# A nanobody against L-dopachrome isomerase

The target is L-dopachrome isomerase from Hydroidolina: MPHLKIRTTQPASDFDQEFFDQITDAIAAVNNKPKSYFLIDLKGDQKMSFGGTMGKVAHVTFSSIGKINAEMNAKCATAIFKSLNAKGVPSDRIYIEFRDLSRENTAWNNKLFSQ

The starting nanobody, numbered sequentially rather than by an antibody scheme: QVQLVESGGGLVQAGDSLRLSCAASGRTFLVYSMGWFRQALGKEREFVAVIRWLDDKTYYTDSVKGRFTISRDNAKNTVYLQMNSLKPEDTAVYYCARERKPTTSDSGWEKRFHYWGQGTQVTVSS

Predicted complex (target, then binder):
Amino acid sequence: MPHLKIRTTQPASDFDQEFFDQITDAIAAVNNKPKSYFLIDLKGDQKMSFGGTMGKVAHVTFSSIGKINAEMNAKCATAIFKSLNAKGVPSDRIYIEFRDLSRENTAWNNKLFSQ
Amino acid sequence: QVQLVESGGGLVQAGDSLRLSCAASGRTFLVYSMGWFRQALGKEREFVAVIRWLDDKTYYTDSVKGRFTISRDNAKNTVYLQMNSLKPEDTAVYYCARERKPTTSDSGWEKRFHYWGQGTQVTVSS
Repeated sequence: MPHLKIRTTQPASDFDQEFFDQITDAIAAVNNKPKSYFLIDLKGDQKMSFGGTMGKVAHVTFSSIGKINAEMNAKCATAIFKSLNAKGVPSDRIYIEFRDLSRENTAWNNKLFSQ
Repeated sequence: QVQLVESGGGLVQAGDSLRLSCAASGRTFLVYSMGWFRQALGKEREFVAVIRWLDDKTYYTDSVKGRFTISRDNAKNTVYLQMNSLKPEDTAVYYCARERKPTTSDSGWEKRFHYWGQGTQVTVSS
């Protein structure tokens, strides 16, 4: 269960299926999760402030059942930073949060992953 | 599809420098390792240099180490090959290449590139 959530000031129209496919490919190459399980959502055109300055900001959350640790997170973060840098968001205006979910606290297709 | 367009080739004298550029189309560049290969007349295409997408780590064939530098500018979707101290043996058609899918491997570069540019001629006279 890989879930990538992006909230950014940048125009939503700058993010299309190609962007989602690229970032899926990159993260899957790092953590070896099946691409068919990736859920990616994006909210563009958001009002956000970082360090007292508006504009060119992003907040990212990556949640996964396992494969959340310092080594994997550093590699996934590199892919995420590069992808957002290409959209005009500097790395020092991006926060990325990594969340390790448990199988008993995650559901899909009418079942818990623990079932 | 991926489109790669090389430029910057030409005729130079031994000892000169030359910079090749490779413009990649679309937004497919960012998470792919990129490389340069070359093919001299009557010879097989050979690996020259690669820059890894994950950490920008670079690898070179032995004959160009210390003379050639690969770099990339993700904002311009462009890869460069700076060629210093050129020798007649460097005469070849130079091809920009992109790997088929992202990988984290440090080796096997010669077999991992699937997308190729049209090539740019570099001729080094003595």

All structures and changes in binding described here are a computer model's predictions, not experimental observations.

## The CDR1 and CDR3 loops

What does L30I do in the binder's CDR1?

Predicted binding is essentially unchanged, and the starting sequence remains the working design. The nanobody has no reliable placement on the target with either leucine or isoleucine, so there are no contacts to compare.

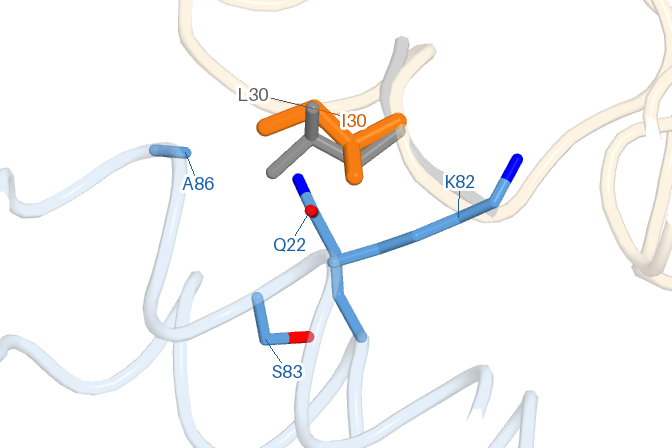
L30I near target Q22, K82, S83 and A86, with the old side chain gray, the new one orange and target residues blue. Each close-up shows one of several predicted models, with close polar atoms joined by dashes; the description keeps to bonds found in a majority of the models.

How does P102G+R112K+H114D fare in CDR3?

It reduces predicted binding and is dropped. The mutations loosen the backbone, exchange one positive side chain for another and add a negative charge. With the binder's placement still uncertain, none can be singled out.

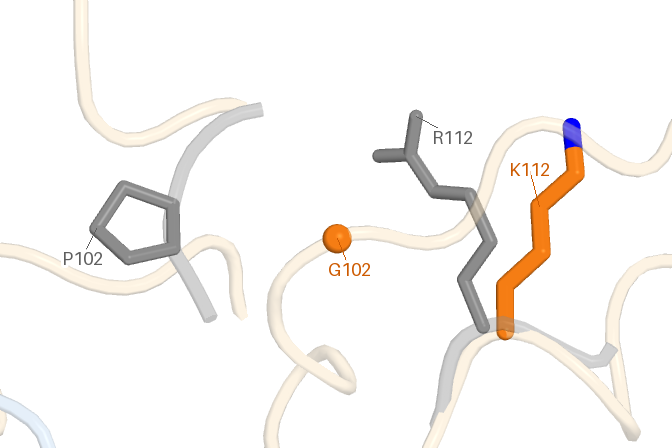
P102G and R112K, with the old binder laid onto the new pose and no target residue close enough to draw.

What happens with Y32F in CDR1?

Predicted binding improves, and this becomes the working design. The nanobody now settles into a credible pose, with its F32 against Q22 on a target helix. Only a hydroxyl has been removed, which suggests that this spot suits an aromatic ring without a polar tip.

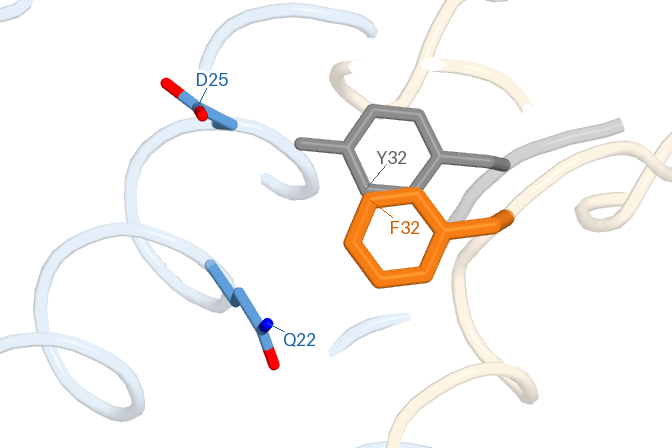
Y32F beside target Q22 and D25.

What comes of T28Y+L54M+P102L, spread across all three CDRs?

Predicted binding is greatly reduced, so the set is discarded. Beforehand, binder T28 grazes target Q22 and A86, L54 rests on target V30, K75 and T78, and P102 lies against target D25 and A26. Afterwards no dependable pose remains, and this round cannot show which mutation is responsible.

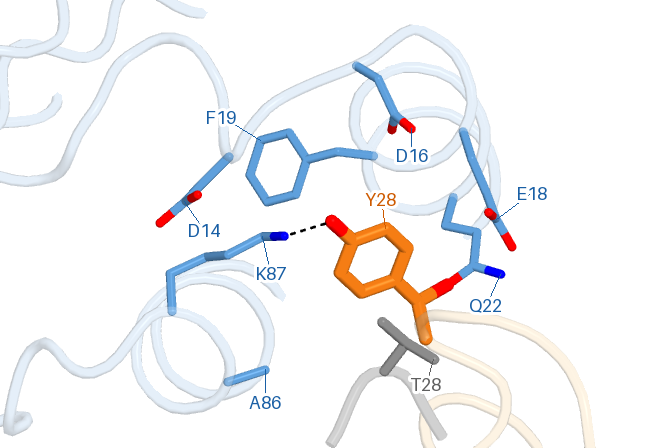
T28Y with nearby target residues, including E18, F19, Q22, A86 and K87.

What is the effect of T104I in CDR3?

The mutation improves predicted binding and is kept. Threonine touches target A29, whereas isoleucine reaches both A29 and V30. Both binder side chains branch close to the backbone, but isoleucine is longer and wholly nonpolar, a plausible match for these two hydrophobic helix residues.

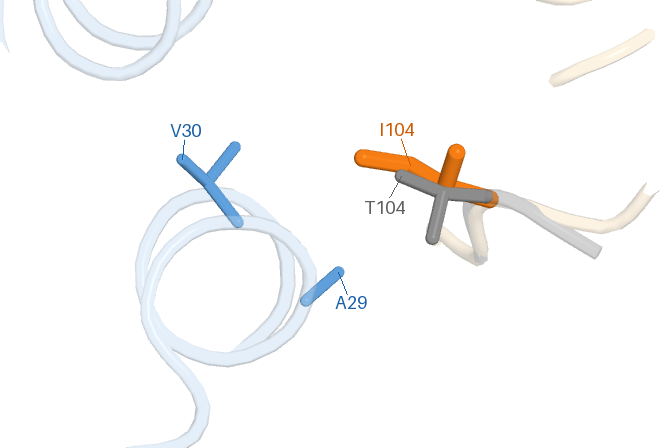
T104I next to target A29 and V30.

How does the design respond to P102V, in the same loop?

Predicted binding is reduced, and proline stays. Valine still contacts target D25 and A26. Elsewhere, binder D56 gains a salt bridge to target K82, and binder K101 no longer sits near the like charge of target K35. These seemingly helpful changes do not explain the result. Proline's ring may hold CDR3 in a shape that valine cannot maintain.

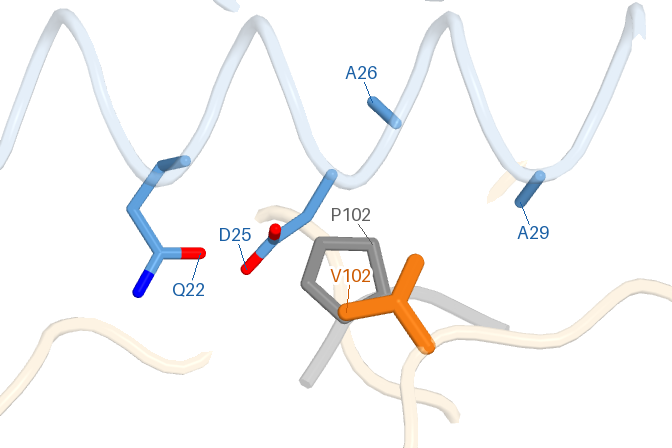
P102V among target Q22, D25, A26 and A29.

Where does T28S in CDR1 leave the design?

With reduced predicted binding, so threonine is retained. In the working design T28 now sits against target Q22, while serine, a methyl group smaller, only brushes it. Binder R27 gains contact and a salt bridge with target E18, but these apparently do not make up for the looser fit.

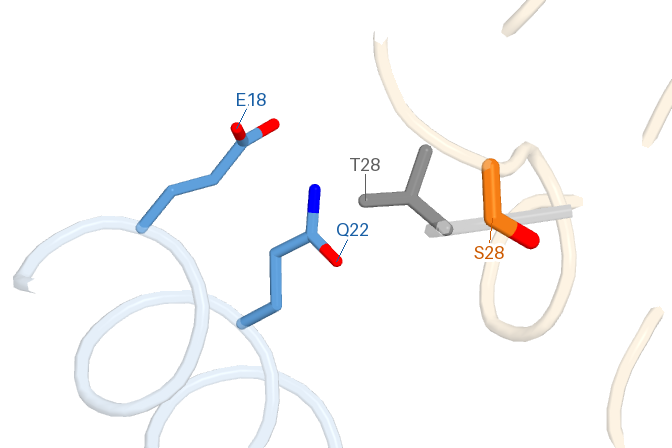
T28S near target E18 and Q22.

What does P102L do on its own?

Predicted binding is sharply reduced, and the mutation is rejected. Proline's contacts with target D25 and A26 give way to an uncertain pose. Leucine lacks proline's backbone constraint and may be too bulky this close to the helix. It could account for the earlier T28Y+L54M+P102L result, leaving the other two mutations unjudged.

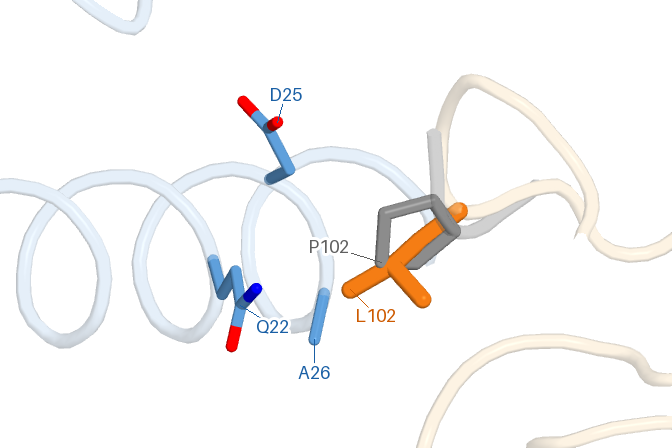
P102L facing target Q22, D25 and A26.

## Around the target's K82

What follows from L30N in the binder's CDR1?

Predicted binding is improved, and N30 joins the working design. Leucine lies against target K82, N85 and A86. Asparagine keeps only the K82 contact, but adds a hydrogen bond to that residue's backbone. Binder T28 also forms a hydrogen bond with target Q22, and binder R27 is no longer close to the positive charge of target K87.

A well-placed amide seems to be worth more here than broader hydrophobic contact. Isoleucine, tried before there was a reliable pose, could not have made this side-chain bond.

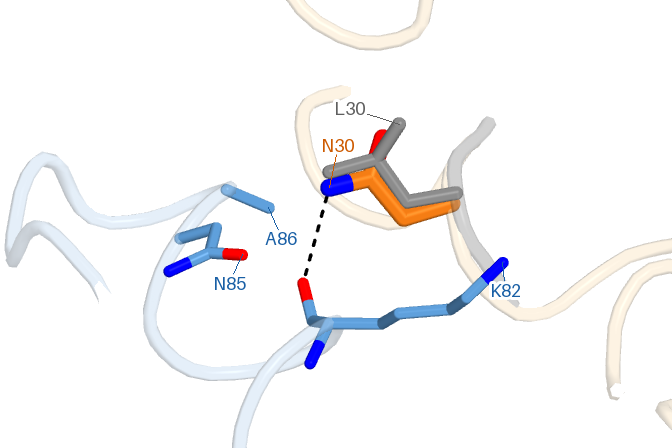
L30N beside target K82, N85 and A86.

What about W53F in CDR2?

It greatly reduces predicted binding and is not adopted. Binder W53 covers target A26 and A79 while its backbone hydrogen-bonds to target K82. With phenylalanine, the nanobody can no longer be placed with confidence. Alanines leave room on a helix surface, and tryptophan's double ring probably fills that room in a way a single ring cannot.

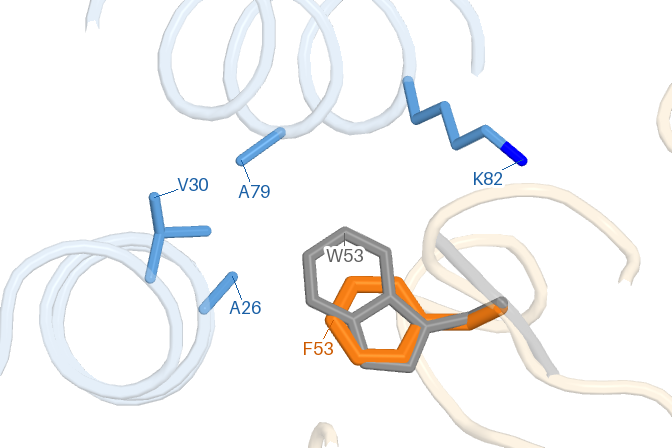
W53F laid onto the earlier design's pose, with target A26, V30, A79 and K82.

## The edges of the interface

What results from R27T in CDR1 together with T103S+F113M in CDR3?

Predicted binding improves, and all three are carried forward. Binder positions 27 and 113 have no lasting contact with the target before or after, and position 103 continues to skim target A29. Binder T28 trades its hydrogen bond to target Q22 for contact with target A86. These small shifts do not clearly explain the gain, and no single mutation can take credit.

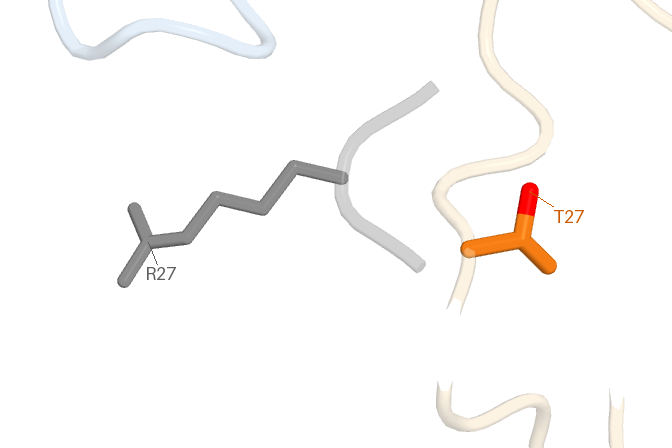
R27T, with the old binder laid onto the new pose and no target residue close enough to draw.

How does M34L in CDR1 work out alongside S103G+H114G in CDR3?

The combination improves predicted binding and becomes the working design. Binder positions 34 and 114 remain without stable target contacts, and G103 touches target A29 as lightly as serine does. The new contact comes from binder P102, which now also reaches target Q22. A neighboring glycine might let the loop settle closer, but the three mutations are not tested separately.

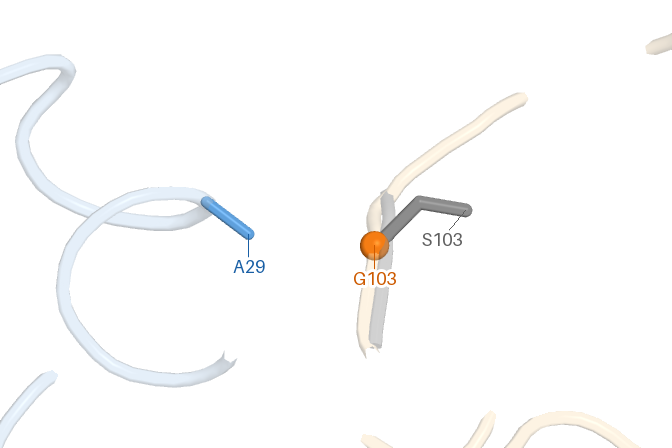
S103G next to target A29.

## Facing the target's Q22 and A26

What does F32L change in CDR1?

Predicted binding is much reduced, so phenylalanine stays. Leucine is also hydrophobic, yet it makes only glancing contact with target Q22. Three other contacts disappear: binder N30 with target A86, binder V31 with target K82, and binder L54 with target V30. The flat ring therefore seems to help seat both CDR1 and CDR2.

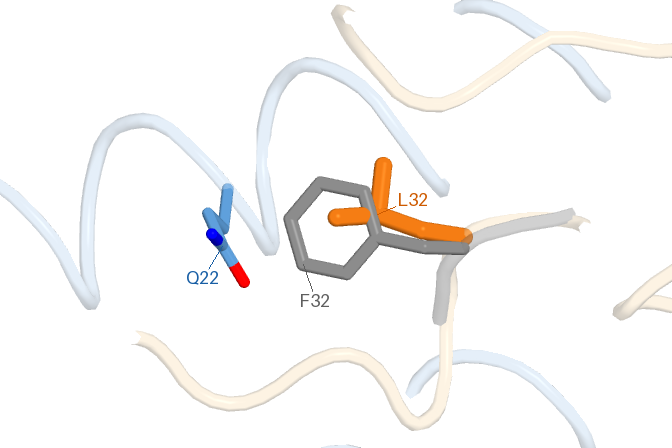
F32L beside target Q22.

What does W53F do in the current working design?

Predicted binding is again greatly reduced, and tryptophan is retained. As before, no trustworthy pose replaces the one in which binder W53 covers target A26 and A79 and hydrogen-bonds through its backbone to K82. The intervening changes at the edges do not appear to lessen the need for the larger ring.

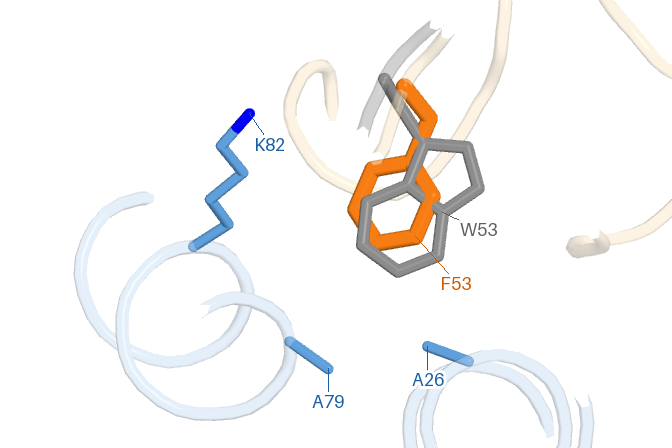
W53F laid onto the earlier design's pose, with target A26, A79 and K82.

How does F32H compare with the working design?

Its predicted binding is heavily reduced, and it is set aside. Histidine still lies against target Q22, but binder L54 loses target V30 and binder P102 loses Q22. Touching Q22 is evidently not enough. Together with the tyrosine and leucine results, this suggests that position 32 needs a ring that is both sizable and nonpolar.

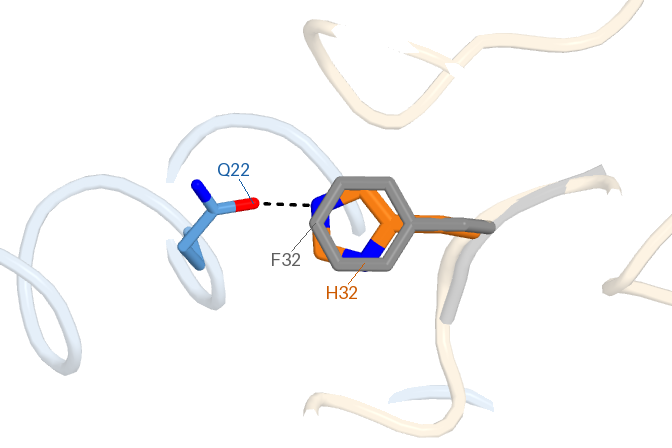
F32H beside target Q22.

What happens when P102G is made alone in CDR3?

There is a large reduction in predicted binding, and proline remains. P102 contacts target Q22, D25 and A26, whereas the glycine variant has no settled pose. Glycine removes both the ring's contact surface and its rigidity, and here it sits next to another glycine, G103. As valine and leucine also fall short, proline's particular geometry is the likely requirement.

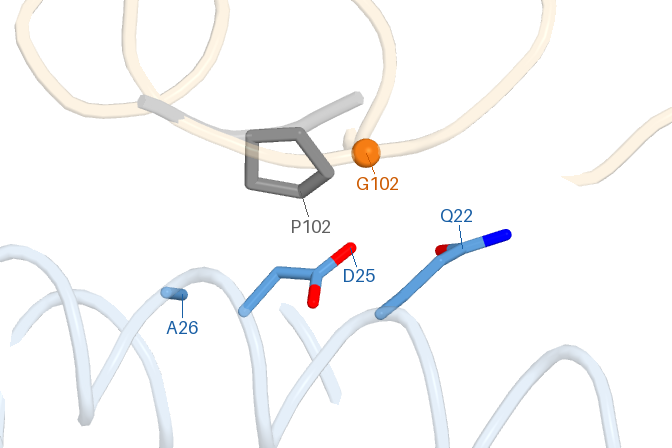
P102G facing target Q22, D25 and A26.

What does N30E+F32T+W53I do across CDR1 and CDR2?

It reduces predicted binding greatly and is discarded. Binder N30 loses the amide that bonds to the backbone of target K82, and its contacts with K82 and A86 go too. The rings against target Q22 and over target A26 and A79 give way to smaller branched side chains. No convincing pose survives, and the loss cannot be divided among the three.

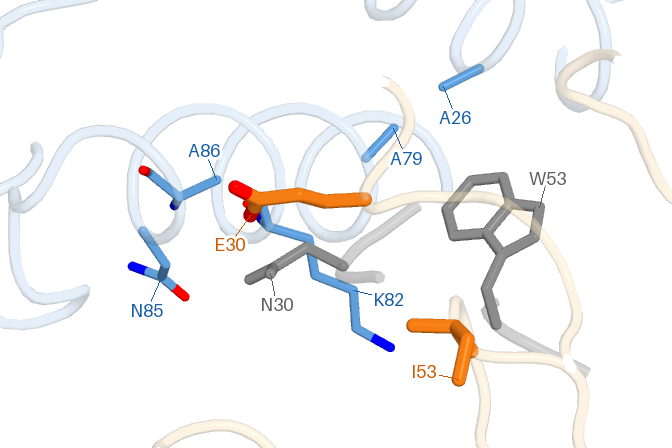
N30E and W53I laid onto the earlier design's pose, with target A26, A79, K82, N85 and A86.

What is the outcome of F32G in CDR1?

Predicted binding is far weaker, and the working design stands. Glycine has no side chain to set against target Q22, and the binder's placement becomes uncertain. This fits the idea that phenylalanine supports the pose as a whole.

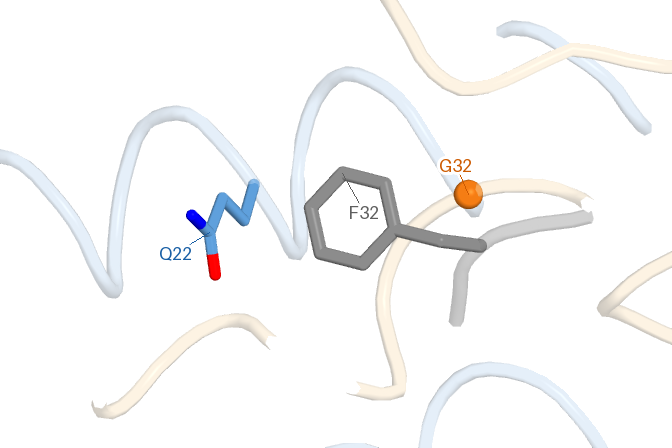
F32G laid onto the earlier design's pose, with target Q22.

## The whole interface

The best design is the one from the M34L+S103G+H114G round. It carries R27T+L30N+Y32F+M34L+T103G+T104I+F113M+H114G relative to the start, with greatly improved predicted binding and a confidently modelled interface.

Its sequence is: QVQLVESGGGLVQAGDSLRLSCAASGTTFNVFSLGWFRQALGKEREFVAVIRWLDDKTYYTDSVKGRFTISRDNAKNTVYLQMNSLKPEDTAVYYCARERKPGISDSGWEKRMGYWGQGTQVTVSS

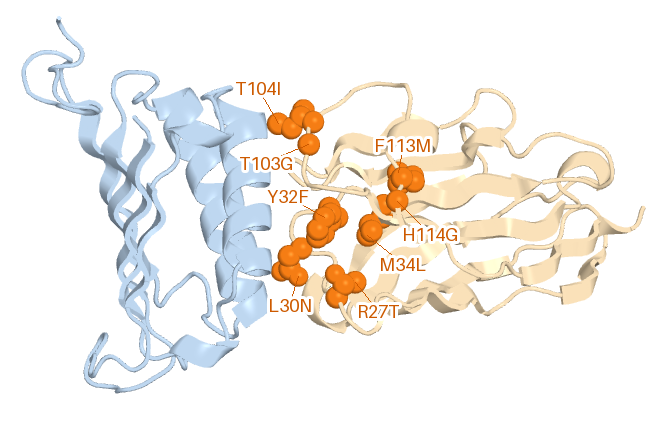
The final complex, with the target pale blue, the binder pale orange and side chains that differ from the start shown as orange spheres.

What does this target want from a binder?

The predictions favor close, mostly nonpolar contact with two helical stretches of the target, Q22 to V30 and K75 to A86. Three binder rings appear central: phenylalanine at 32 against target Q22, tryptophan at 53 over target A26 and A79, and proline at 102 against target Q22, D25 and A26.

Around them, the predictions favor asparagine at binder position 30, bonded to the backbone of target K82, and hydrophobic isoleucine at 104, on target A29 and V30. Threonine does better than serine at 28. Binder V31 (on target A26 and K82), L54 (on target V30, K75 and T78) and K101 (on target D25, though near the like charge of K35) complete the interface, but none is tested alone.

The changes to avoid, by these predictions, are polar or nonaromatic residues at 32, a smaller ring at 53, and replacements for proline at 102. An added salt bridge is no reason to accept them or to loosen the fit at 28, since both variants that gain one have reduced predicted binding.